Q: The target is the bacterial iron-sulfur protein Ycf34: MCICVDCRWVDRCQAYHAVERQHGVDHLSDVPDFEPRSPRIHVSVMDLPGGGAGIEWDVRACSSFTPDPGRWGRLRPGQAVPD

The starting binder is an antibody Fv: VH: QVQLPESGPRLVKPSETLSLTCSVSGESISSSLYAWTWIRQHPGKGLEWIGNIKYDGDADYSPSLKTRLTISIDTSKNQFYLRLNSATAADTAVYYCARGTNPSGSPHSPYFIMDVWGQGTTVTVSS VL: DIVMTQSPLSLPVTPGEPASISCRSSQSYGGFDVTVVADWYLQKPGQSPQLLIYLNRYRASGVPDRFSGSGSGTYFTLKISRVEAEDVGVYYCMQNVMPPLTFGQGTKVEIK

Computed backbone of the complex, before any changes:
């Protein structure tokens, strides 16, 4: 679970932009101009139902995290928040 | 059975362009599933990623080579190409092409591994 | 760039005995504290590299079950439970989750 979805910087953040690329999802911004301090990116492998494997990219901590709960959802109304 | 023979001149003079072709047989290069990849191996050394290209022309390049490097694809010929300008002796290596594929259940991720490799071709850059 | 560091670089082995190779990724990437995923390749003498293990622990098609991979985060291990003479060659770890794609320096496995 990526903490960035509740961060005020989520639509400008270079670290979250990299997470979006790794998950193959649309970017909130094509020109992320915010360079976060010390984001901790955890990449893990999980078994999937049906025998495949998945890769997850999660920002688990970040010195620049600035709480703005629900920010992602306000930027994309009506869409499910990414896991 | 997929095969990826490399071809091109084996001797290149310094300052000239190193050009190689990978000919894909046994399947279509037009698949969105694959990253068509160039890897090289210097004499007595390890493997170095050069770059890759997808069927639609979207390419990624090694930062150390990017200013001299072009990778291109011709889906009508089922081939992809390596072009490295201003060759030096440091470019002497065995050059491999490889098929990159994403074995994870994350089909949109840019992650891939190389599951099929060419036989390799030696290019010597020397006067 | 993520640096993949293998240990040992040279591994003389006796057939029938176990062997182990480790690979460690650098943690810092452009100001990020990161973890990666390891993939493993074998280059037998005079041959092209071939995929052995991907996503830390899955065997590629046709790879014998004496090969196994483990690890997570920044430290990864390839094990051969009982080395055979055909297992000689240079083993490379690789990561491709943090651009650019990088290989370890290789571990040469040879019969002593």
């Amino acid at each position: 679970m990526c903490i960035c979805v509740d961060c005020r910087w989520v639509d400008r953040c270079q670290a979250y932009h990299a997470v979006e690329r790794q998950h193959g999802v649309d970017h909130l911004s094509d020109v992320p101009d915010f360079e976060p301090r010390s984001p901790r990116i955890h990449v893990s492998v999980m078994d999937l139902p049906g025998g495949g494997a998945g890769i997850e990219w999660d920002v688990r901590a970040c010195s620049s995290f600035t709480p703005d709960p629900g920010r992602w959802g306000r930027l994309r109304p009506g869409q499910a928040v990414p896991d | 059975q997929v095969q990826l023979p490399e071809s091109g001149p084996r001797l290149v003079k310094p300052s000239e362009t190193l050009s190689l072709t990978c000919s894909v047989s046994g399947e279509s290069i037009s698949s969105s599933l694959y990253a068509w990849t160039w890897i090289r191996q210097h004499p007595g050394k390890g493997l170095e990623w050069i770059g890759n290209i997808k069927y639609d022309g979207d390419a990624d390049y090694s930062p150390s080579l990017k200013t001299r490097l072009t990778i291109s694809i011709d889906t009508s010929k089922n081939q992809f190409y390596l072009r490295l300008n201003s060759a030096t002796a440091a470019d002497t290596a065995v050059y491999y092409c490889a098929r990159g594929t994403n074995p994870s259940g994350s089909p949109h991720s840019p992650y891939f591994i190389m599951d099929v490799w060419g036989q390799g071709t030696t290019v010597t850059v020397s006067s | 760039d993520i640096v993949m560091t293998q240990s040992p670089l040279s591994l003389p082995v006796t057939p029938g005995e176990p062997a182990s190779i480790s690979c460690r990724s650098s943690q810092s990437y452009g100001g990020f504290d990161v973890t990666v995923v390891a993939d493993w390749y074998l280059q037998k003498p005079g041959q092209s590299p071939q995929l052995l293990i991907y996503l830390n622990r899955y065997r590629a098609s046709g790879v014998p079950d004496r090969f196994s991979g483990s690890g997570s985060g920044t430290y990864f291990t390839l094990k051969i439970s009982r080395v055979e003479a055909e297992d000689v060659g240079v083993y490379y770890c690789m990561q491709n989750v943090m651009p650019p794609l990088t290989f370890g320096q290789g571990t040469k496995v040879e019969i002593k």

How does it sit on the target?

A: All structures and outcomes here are computed predictions, with no experiment to confirm them. H: and L: mark the binder's heavy and light chains, each numbered sequentially, and target residues have no prefix.

CDR-L1 runs along a target strand. L:D33 and L:T35 hydrogen bond to the backbone between P39 and V43, while L:F32 and L:V34 rest against I41. In CDR-L2, L:R57 forms a salt bridge with D47, and L:Y58 hydrogen bonds to the same residue. CDR-L3 covers I41, V43 and W57. CDR-H3 reaches from A53 and I55 on another strand to the helical R21 and Q22.

Q: What does L:G31H do in CDR-L1?

A: Predicted affinity is about unchanged, so the starting design remains the current lead. The glycine only grazes S38 and P39, whereas histidine lies against E35 and hydrogen bonds to it. That added contact brings no evident benefit.

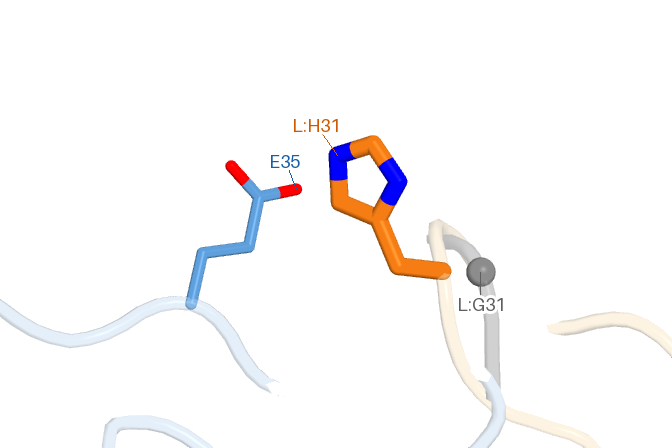
L:G31H beside E35, with the old residue in gray, the new one in orange and target residues in blue. Throughout, dashed lines are the polar contacts of just the one model drawn; the discussion ignores those that don't recur across predictions.

Q: What about L:V34S + L:Y58E?

A: Predicted affinity falls sharply, and the variant cannot be placed reliably on the target. Serine gives up the nonpolar surface that valine puts against I41. Glutamate replaces a ring that touches A53 and bonds to D47, and its charge could repel that aspartate. Either mutation may be responsible.

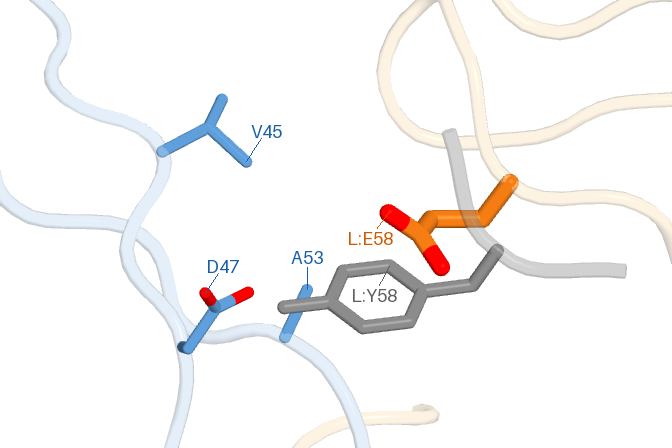
L:Y58E with target residues V45, D47 and A53.

Q: How does H:Y111F + L:D33S + L:R57K fare?

A: It is less likely to bind, by the model. No dependable pose emerges, leaving only the old contacts as clues: H:Y111 against I55, L:D33 against R40, and L:R57 paired with D47. Removing an acid near R40 might cost some attraction, but the three effects cannot be separated.

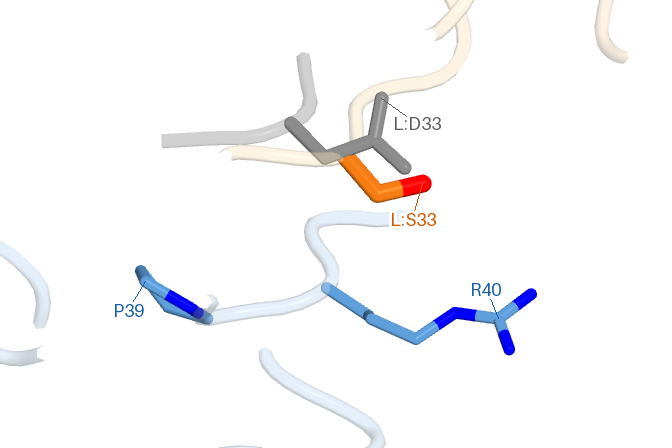
L:D33S with target residues P39 and R40.

Q: And H:P110R + L:G31R?

A: Predicted affinity rises greatly, and this variant becomes the current lead. L:R31 forms a salt bridge with E35, which glycine cannot do. In CDR-H3, H:R110 keeps the proline's contacts with R21 and Q22 and adds a backbone hydrogen bond to Q22, although it brings positive charge close to R21.

Elsewhere, H:D60 gains a salt bridge with R21, perhaps offsetting that repulsion. W57 now touches H:Y111 and hydrogen bonds to the L:V97 backbone. Neither mutation can be credited alone.

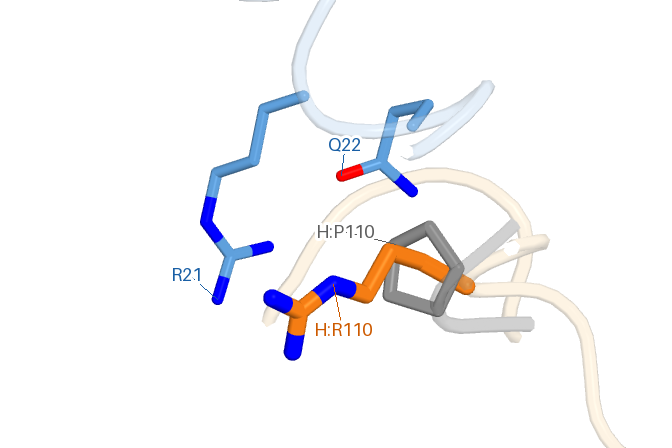
H:P110R with target residues R21 and Q22.

Q: On that background, what does L:R31A + L:V97T + L:P99A do?

A: It is predicted to impair binding severely. Alanine at L:31 loses the E35 salt bridge. In CDR-L3, threonine keeps the valine's contacts but puts a polar hydroxyl by the nonpolar V43 and W57, while L:99 stays marginal to R21 and Q22. L:V37 gains contact with I55, but CDR-L2 loses some packing on A53 and V45. Both the lost charge and the added polarity are plausible costs.

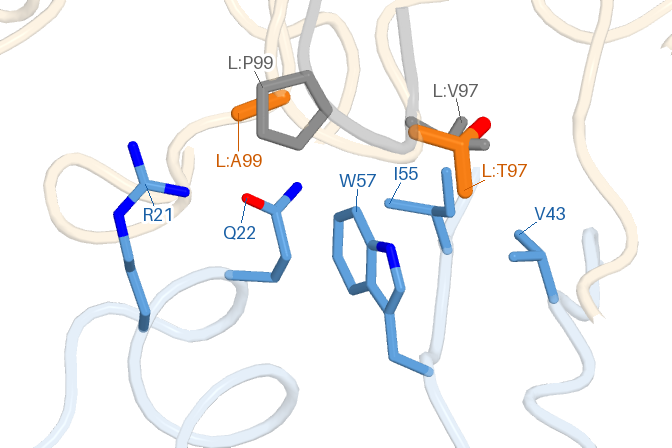
L:V97T + L:P99A with R21, Q22, V43, I55 and W57.

Q: What happens with H:H108G + L:R31L + L:M98T?

A: Predicted affinity decreases steeply, and no trustworthy arrangement is found. In the current lead these residues meet G24, E35 and Q22, respectively. Leucine cannot form the salt bridge, threonine has less reach than methionine, and glycine may loosen CDR-H3. Any of these could contribute.

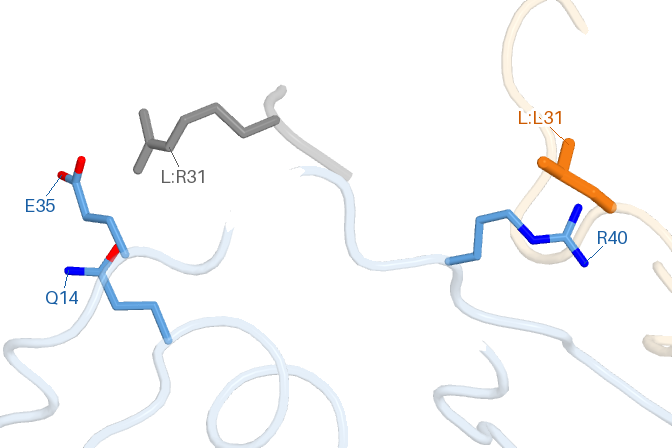
L:R31L, laid onto the current lead's pose, with Q14, E35 and R40.

Q: How about L:R31N + L:F32W + L:D33E?

A: By the model it is about as likely to bind, so the current lead stays. Asparagine gives up the E35 salt bridge. Tryptophan keeps the phenylalanine's contacts with A15, P39 and I41 and extends to Q14 and A18 on the helix. Glutamate preserves the aspartate's backbone bonds, and L:V37 picks up I55. Broader packing may balance the lost charge pair.

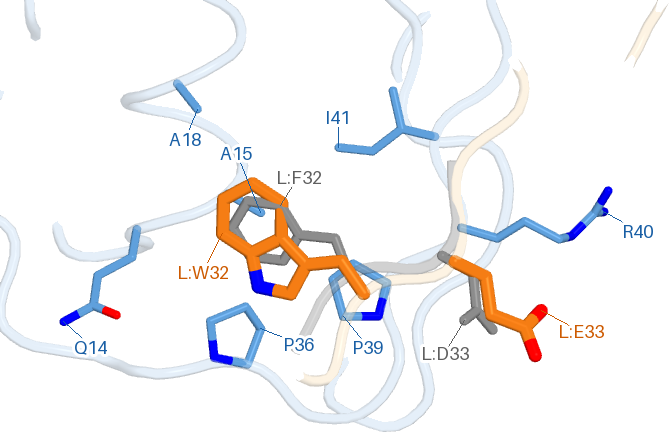
L:F32W + L:D33E with Q14, A15, A18, P36, P39, R40 and I41.

Q: What follows from L:R31L + L:T35Y + L:R57M?

A: This combination is expected to hurt. Leucine still touches E35 without pairing with its charge, and methionine loses D47 altogether. Tyrosine lies against R40 and H42 and keeps the backbone bond to I41, but the threonine's bond to V43 disappears, as does the contact between L:V37 and V45. Losing these polar anchors is a likely cause.

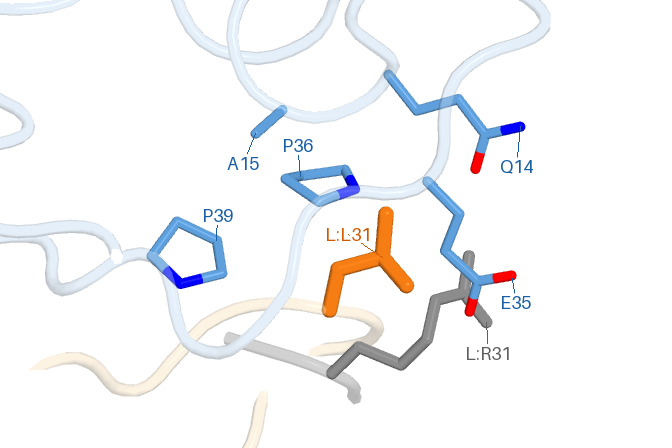
L:R31L with Q14, A15, E35, P36 and P39.

Q: What does H:S104T do in CDR-H3?

A: Predicted affinity increases, and the mutation joins the current lead. Serine at this stage only brushes L48 and A53, while threonine, with its extra methyl group, settles against I55. H:G105 regains a backbone bond to A53 and H:S109 meets W57, although H:H108 leaves G24 and L:L55 leaves A53 and I55. The branched side chain may seat the loop better along this strand.

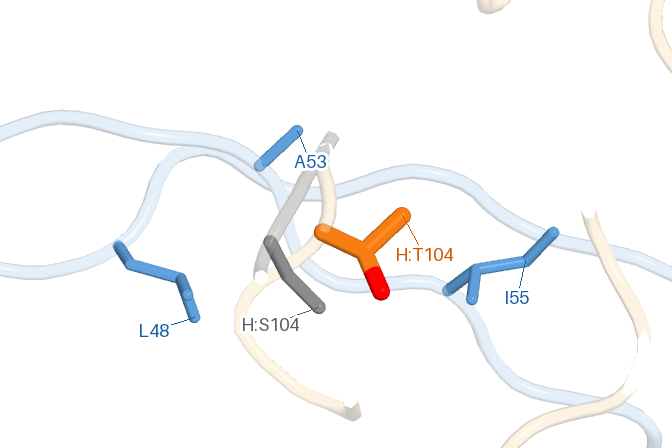
H:S104T with target residues L48, A53 and I55.

Q: And L:D33E + L:M98F?

A: The variant is far less likely to bind, by the model. Glutamate keeps the aspartate's contacts. Phenylalanine presses on I41 and V43, where methionine only skims I41 and W57, and the neighboring L:V97 loses its backbone bond to W57. The rigid ring may displace CDR-L3, though its effect is not isolated.

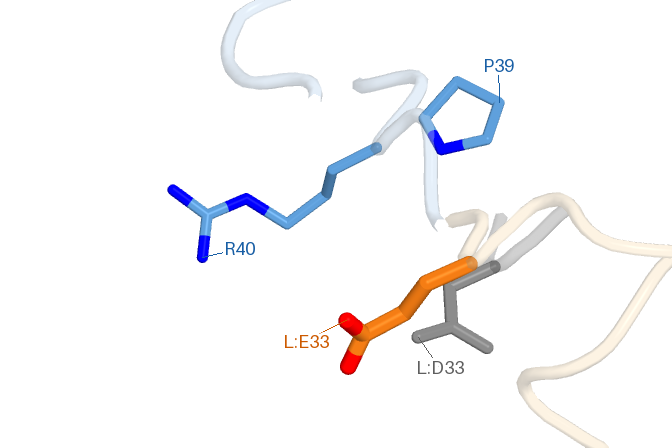
L:D33E with target residues P39 and R40.

Q: What about H:S106I + L:D33E?

A: Predicted affinity falls. Isoleucine, like the serine before it, hardly reaches I55. Glutamate again keeps the backbone bonds to P39 and I41 and the contact with R40, and L:L55 regains I55. These contacts do not explain the decline.

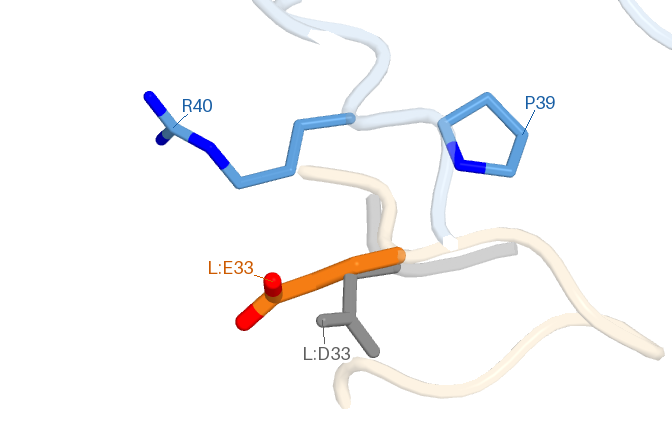
L:D33E shown beside P39 and R40.

Q: What does L:F32W do alone?

A: It is expected to hurt badly. Phenylalanine fits among A15, P39 and I41, but with tryptophan the binder has no reliable placement. The larger ring is accommodated in an earlier combination, so size alone is an inadequate explanation.

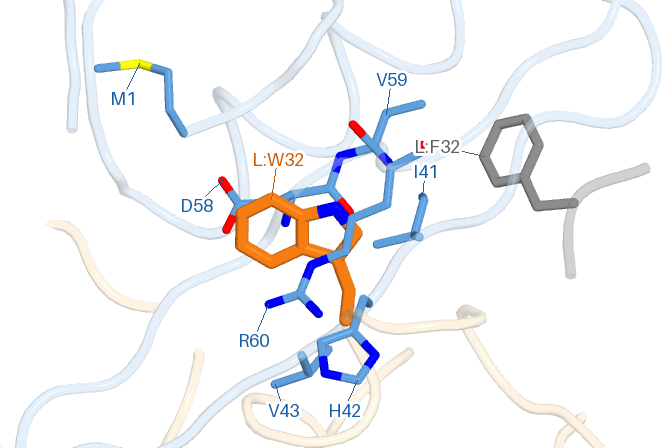
L:F32W, laid onto the current lead's pose, with M1, I41, H42, V43, D58, V59 and R60.

Q: And in the combination H:L33G + L:F32W + L:R57K?

A: Predicted affinity holds roughly level, and the current lead is kept. Tryptophan again adds Q14 and A18 to the phenylalanine's contacts, while lysine only grazes D47 in place of the arginine's salt bridge. H:33, in CDR-H1, has no stable target contact before or after. The contacts leave unclear why tryptophan is tolerated here.

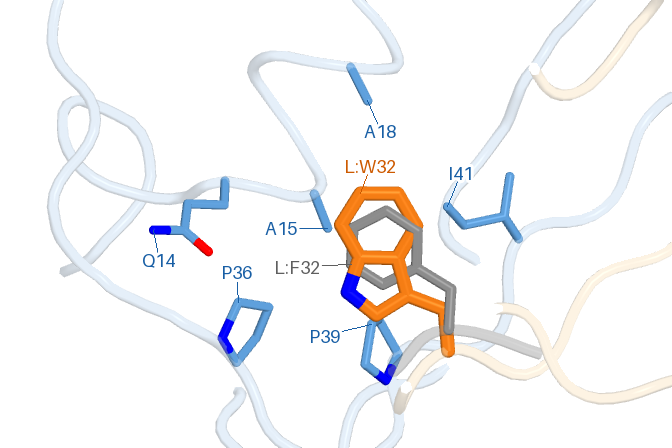
L:F32W with Q14, A15, A18, P36, P39 and I41.

Q: How does H:S106I fare by itself?

A: It is predicted to impair binding. This time isoleucine does lie against I55, and H:H108 and L:L55 recover their contacts with G24 and I55. The added packing does not account for the loss. Perhaps a small polar residue better suits this loop, which would also fit the decline seen alongside L:D33E.

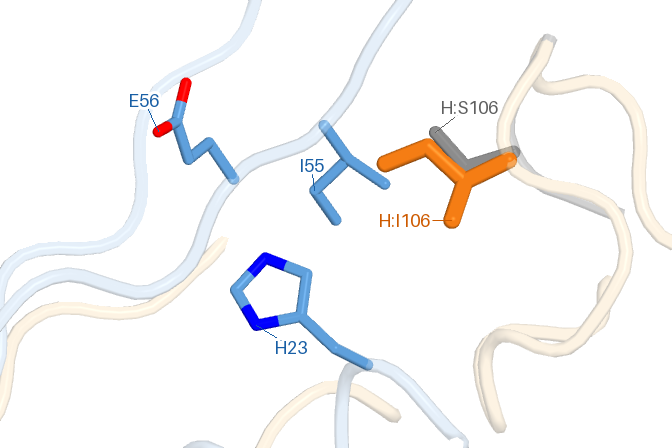
H:S106I with target residues H23, I55 and E56.

Q: What happens with H:A35K + L:F32W + L:R57K?

A: Predicted affinity rises, and all three mutations enter the current lead. Tryptophan spans Q14, A15, A18, P39 and I41, and L:K57 now maintains the salt bridge with D47. H:K35 in CDR-H1, like the alanine it replaces, makes no lasting target contact. The same light-chain pair gives no gain with H:L33G, which suggests that CDR-H1 acts indirectly, possibly by positioning nearby loops.

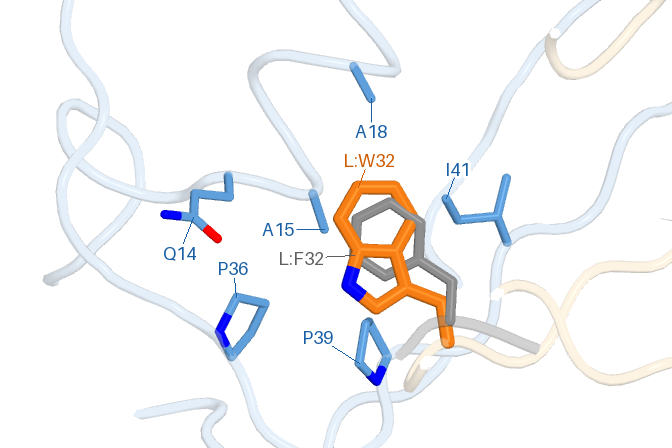
L:F32W among target residues Q14, A15, A18, P36, P39 and I41.

Q: What about H:S109N + L:Y58N + L:V97N?

A: Predicted affinity decreases drastically, with no credible pose. In the current lead, H:S109 touches W57, L:Y58 covers V45 and A53 while bonding to D47, and L:V97 sits against V43 and W57. Polar asparagines probably suit this largely hydrophobic surface poorly, though no single mutation can be blamed.

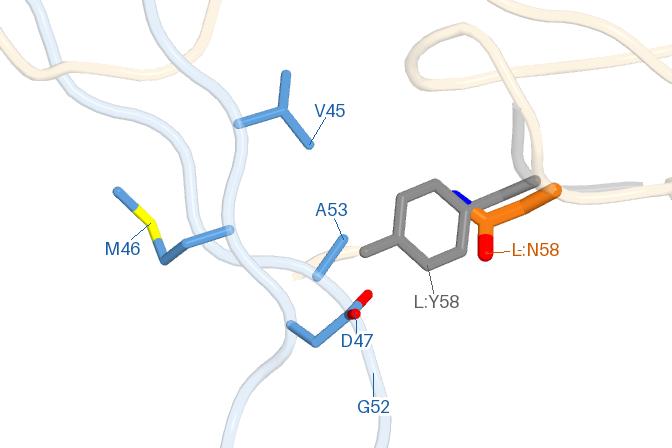
L:Y58N, laid onto the current lead's pose, with V45, M46, D47, G52 and A53.

Q: Which design comes out best overall?

A: The one carrying H:A35K + H:S104T + H:P110R + L:G31R + L:F32W + L:R57K, whose predicted affinity is far above that of the start.

Its sequence is: VH: QVQLPESGPRLVKPSETLSLTCSVSGESISSSLYKWTWIRQHPGKGLEWIGNIKYDGDADYSPSLKTRLTISIDTSKNQFYLRLNSATAADTAVYYCARGTNPTGSPHSRYFIMDVWGQGTTVTVSS VL: DIVMTQSPLSLPVTPGEPASISCRSSQSYGRWDVTVVADWYLQKPGQSPQLLIYLNKYRASGVPDRFSGSGSGTYFTLKISRVEAEDVGVYYCMQNVMPPLTFGQGTKVEIK

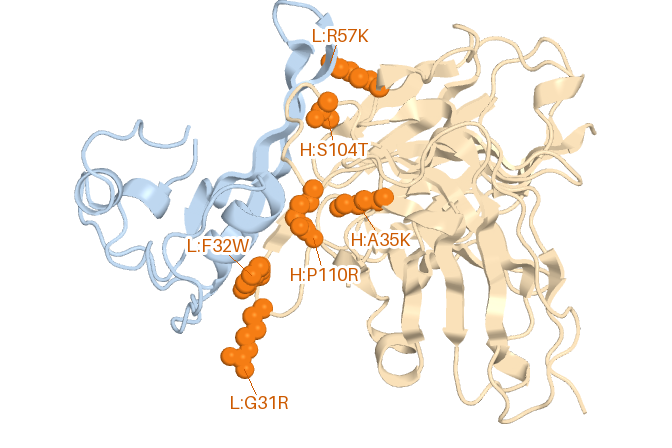
The whole final complex, with the target in pale blue, the binder in pale orange and side chains that differ from the start as orange spheres.

Q: What does this target want from a binder?

A: The predictions favor backbone pairing with the P39 to V43 strand through L:D33 and L:T35, surrounded by nonpolar packing. That means valines at L:34 and L:97 against I41, V43 and W57, tyrosines at L:58 and H:111 over V45, A53, I55 and W57, and a small branched threonine at H:104 against I55. Of these, only the threonine is supported by a single mutation.

They also favor complementary charges: arginine at L:31 for E35, arginine or lysine at L:57 for D47, and H:D60 for R21, with H:R110 bonded to the Q22 backbone. L:32 suits an aromatic ring between helix and strand, but tryptophan depends on its background and features in a predicted gain only with H:A35K + L:R57K.

The predictions argue against isoleucine at H:106 and against L:F32W alone. They also disfavor combinations that put polar side chains at L:34 or L:97, remove the L:58 ring, place phenylalanine at L:98, or strip the positive charges facing both E35 and D47.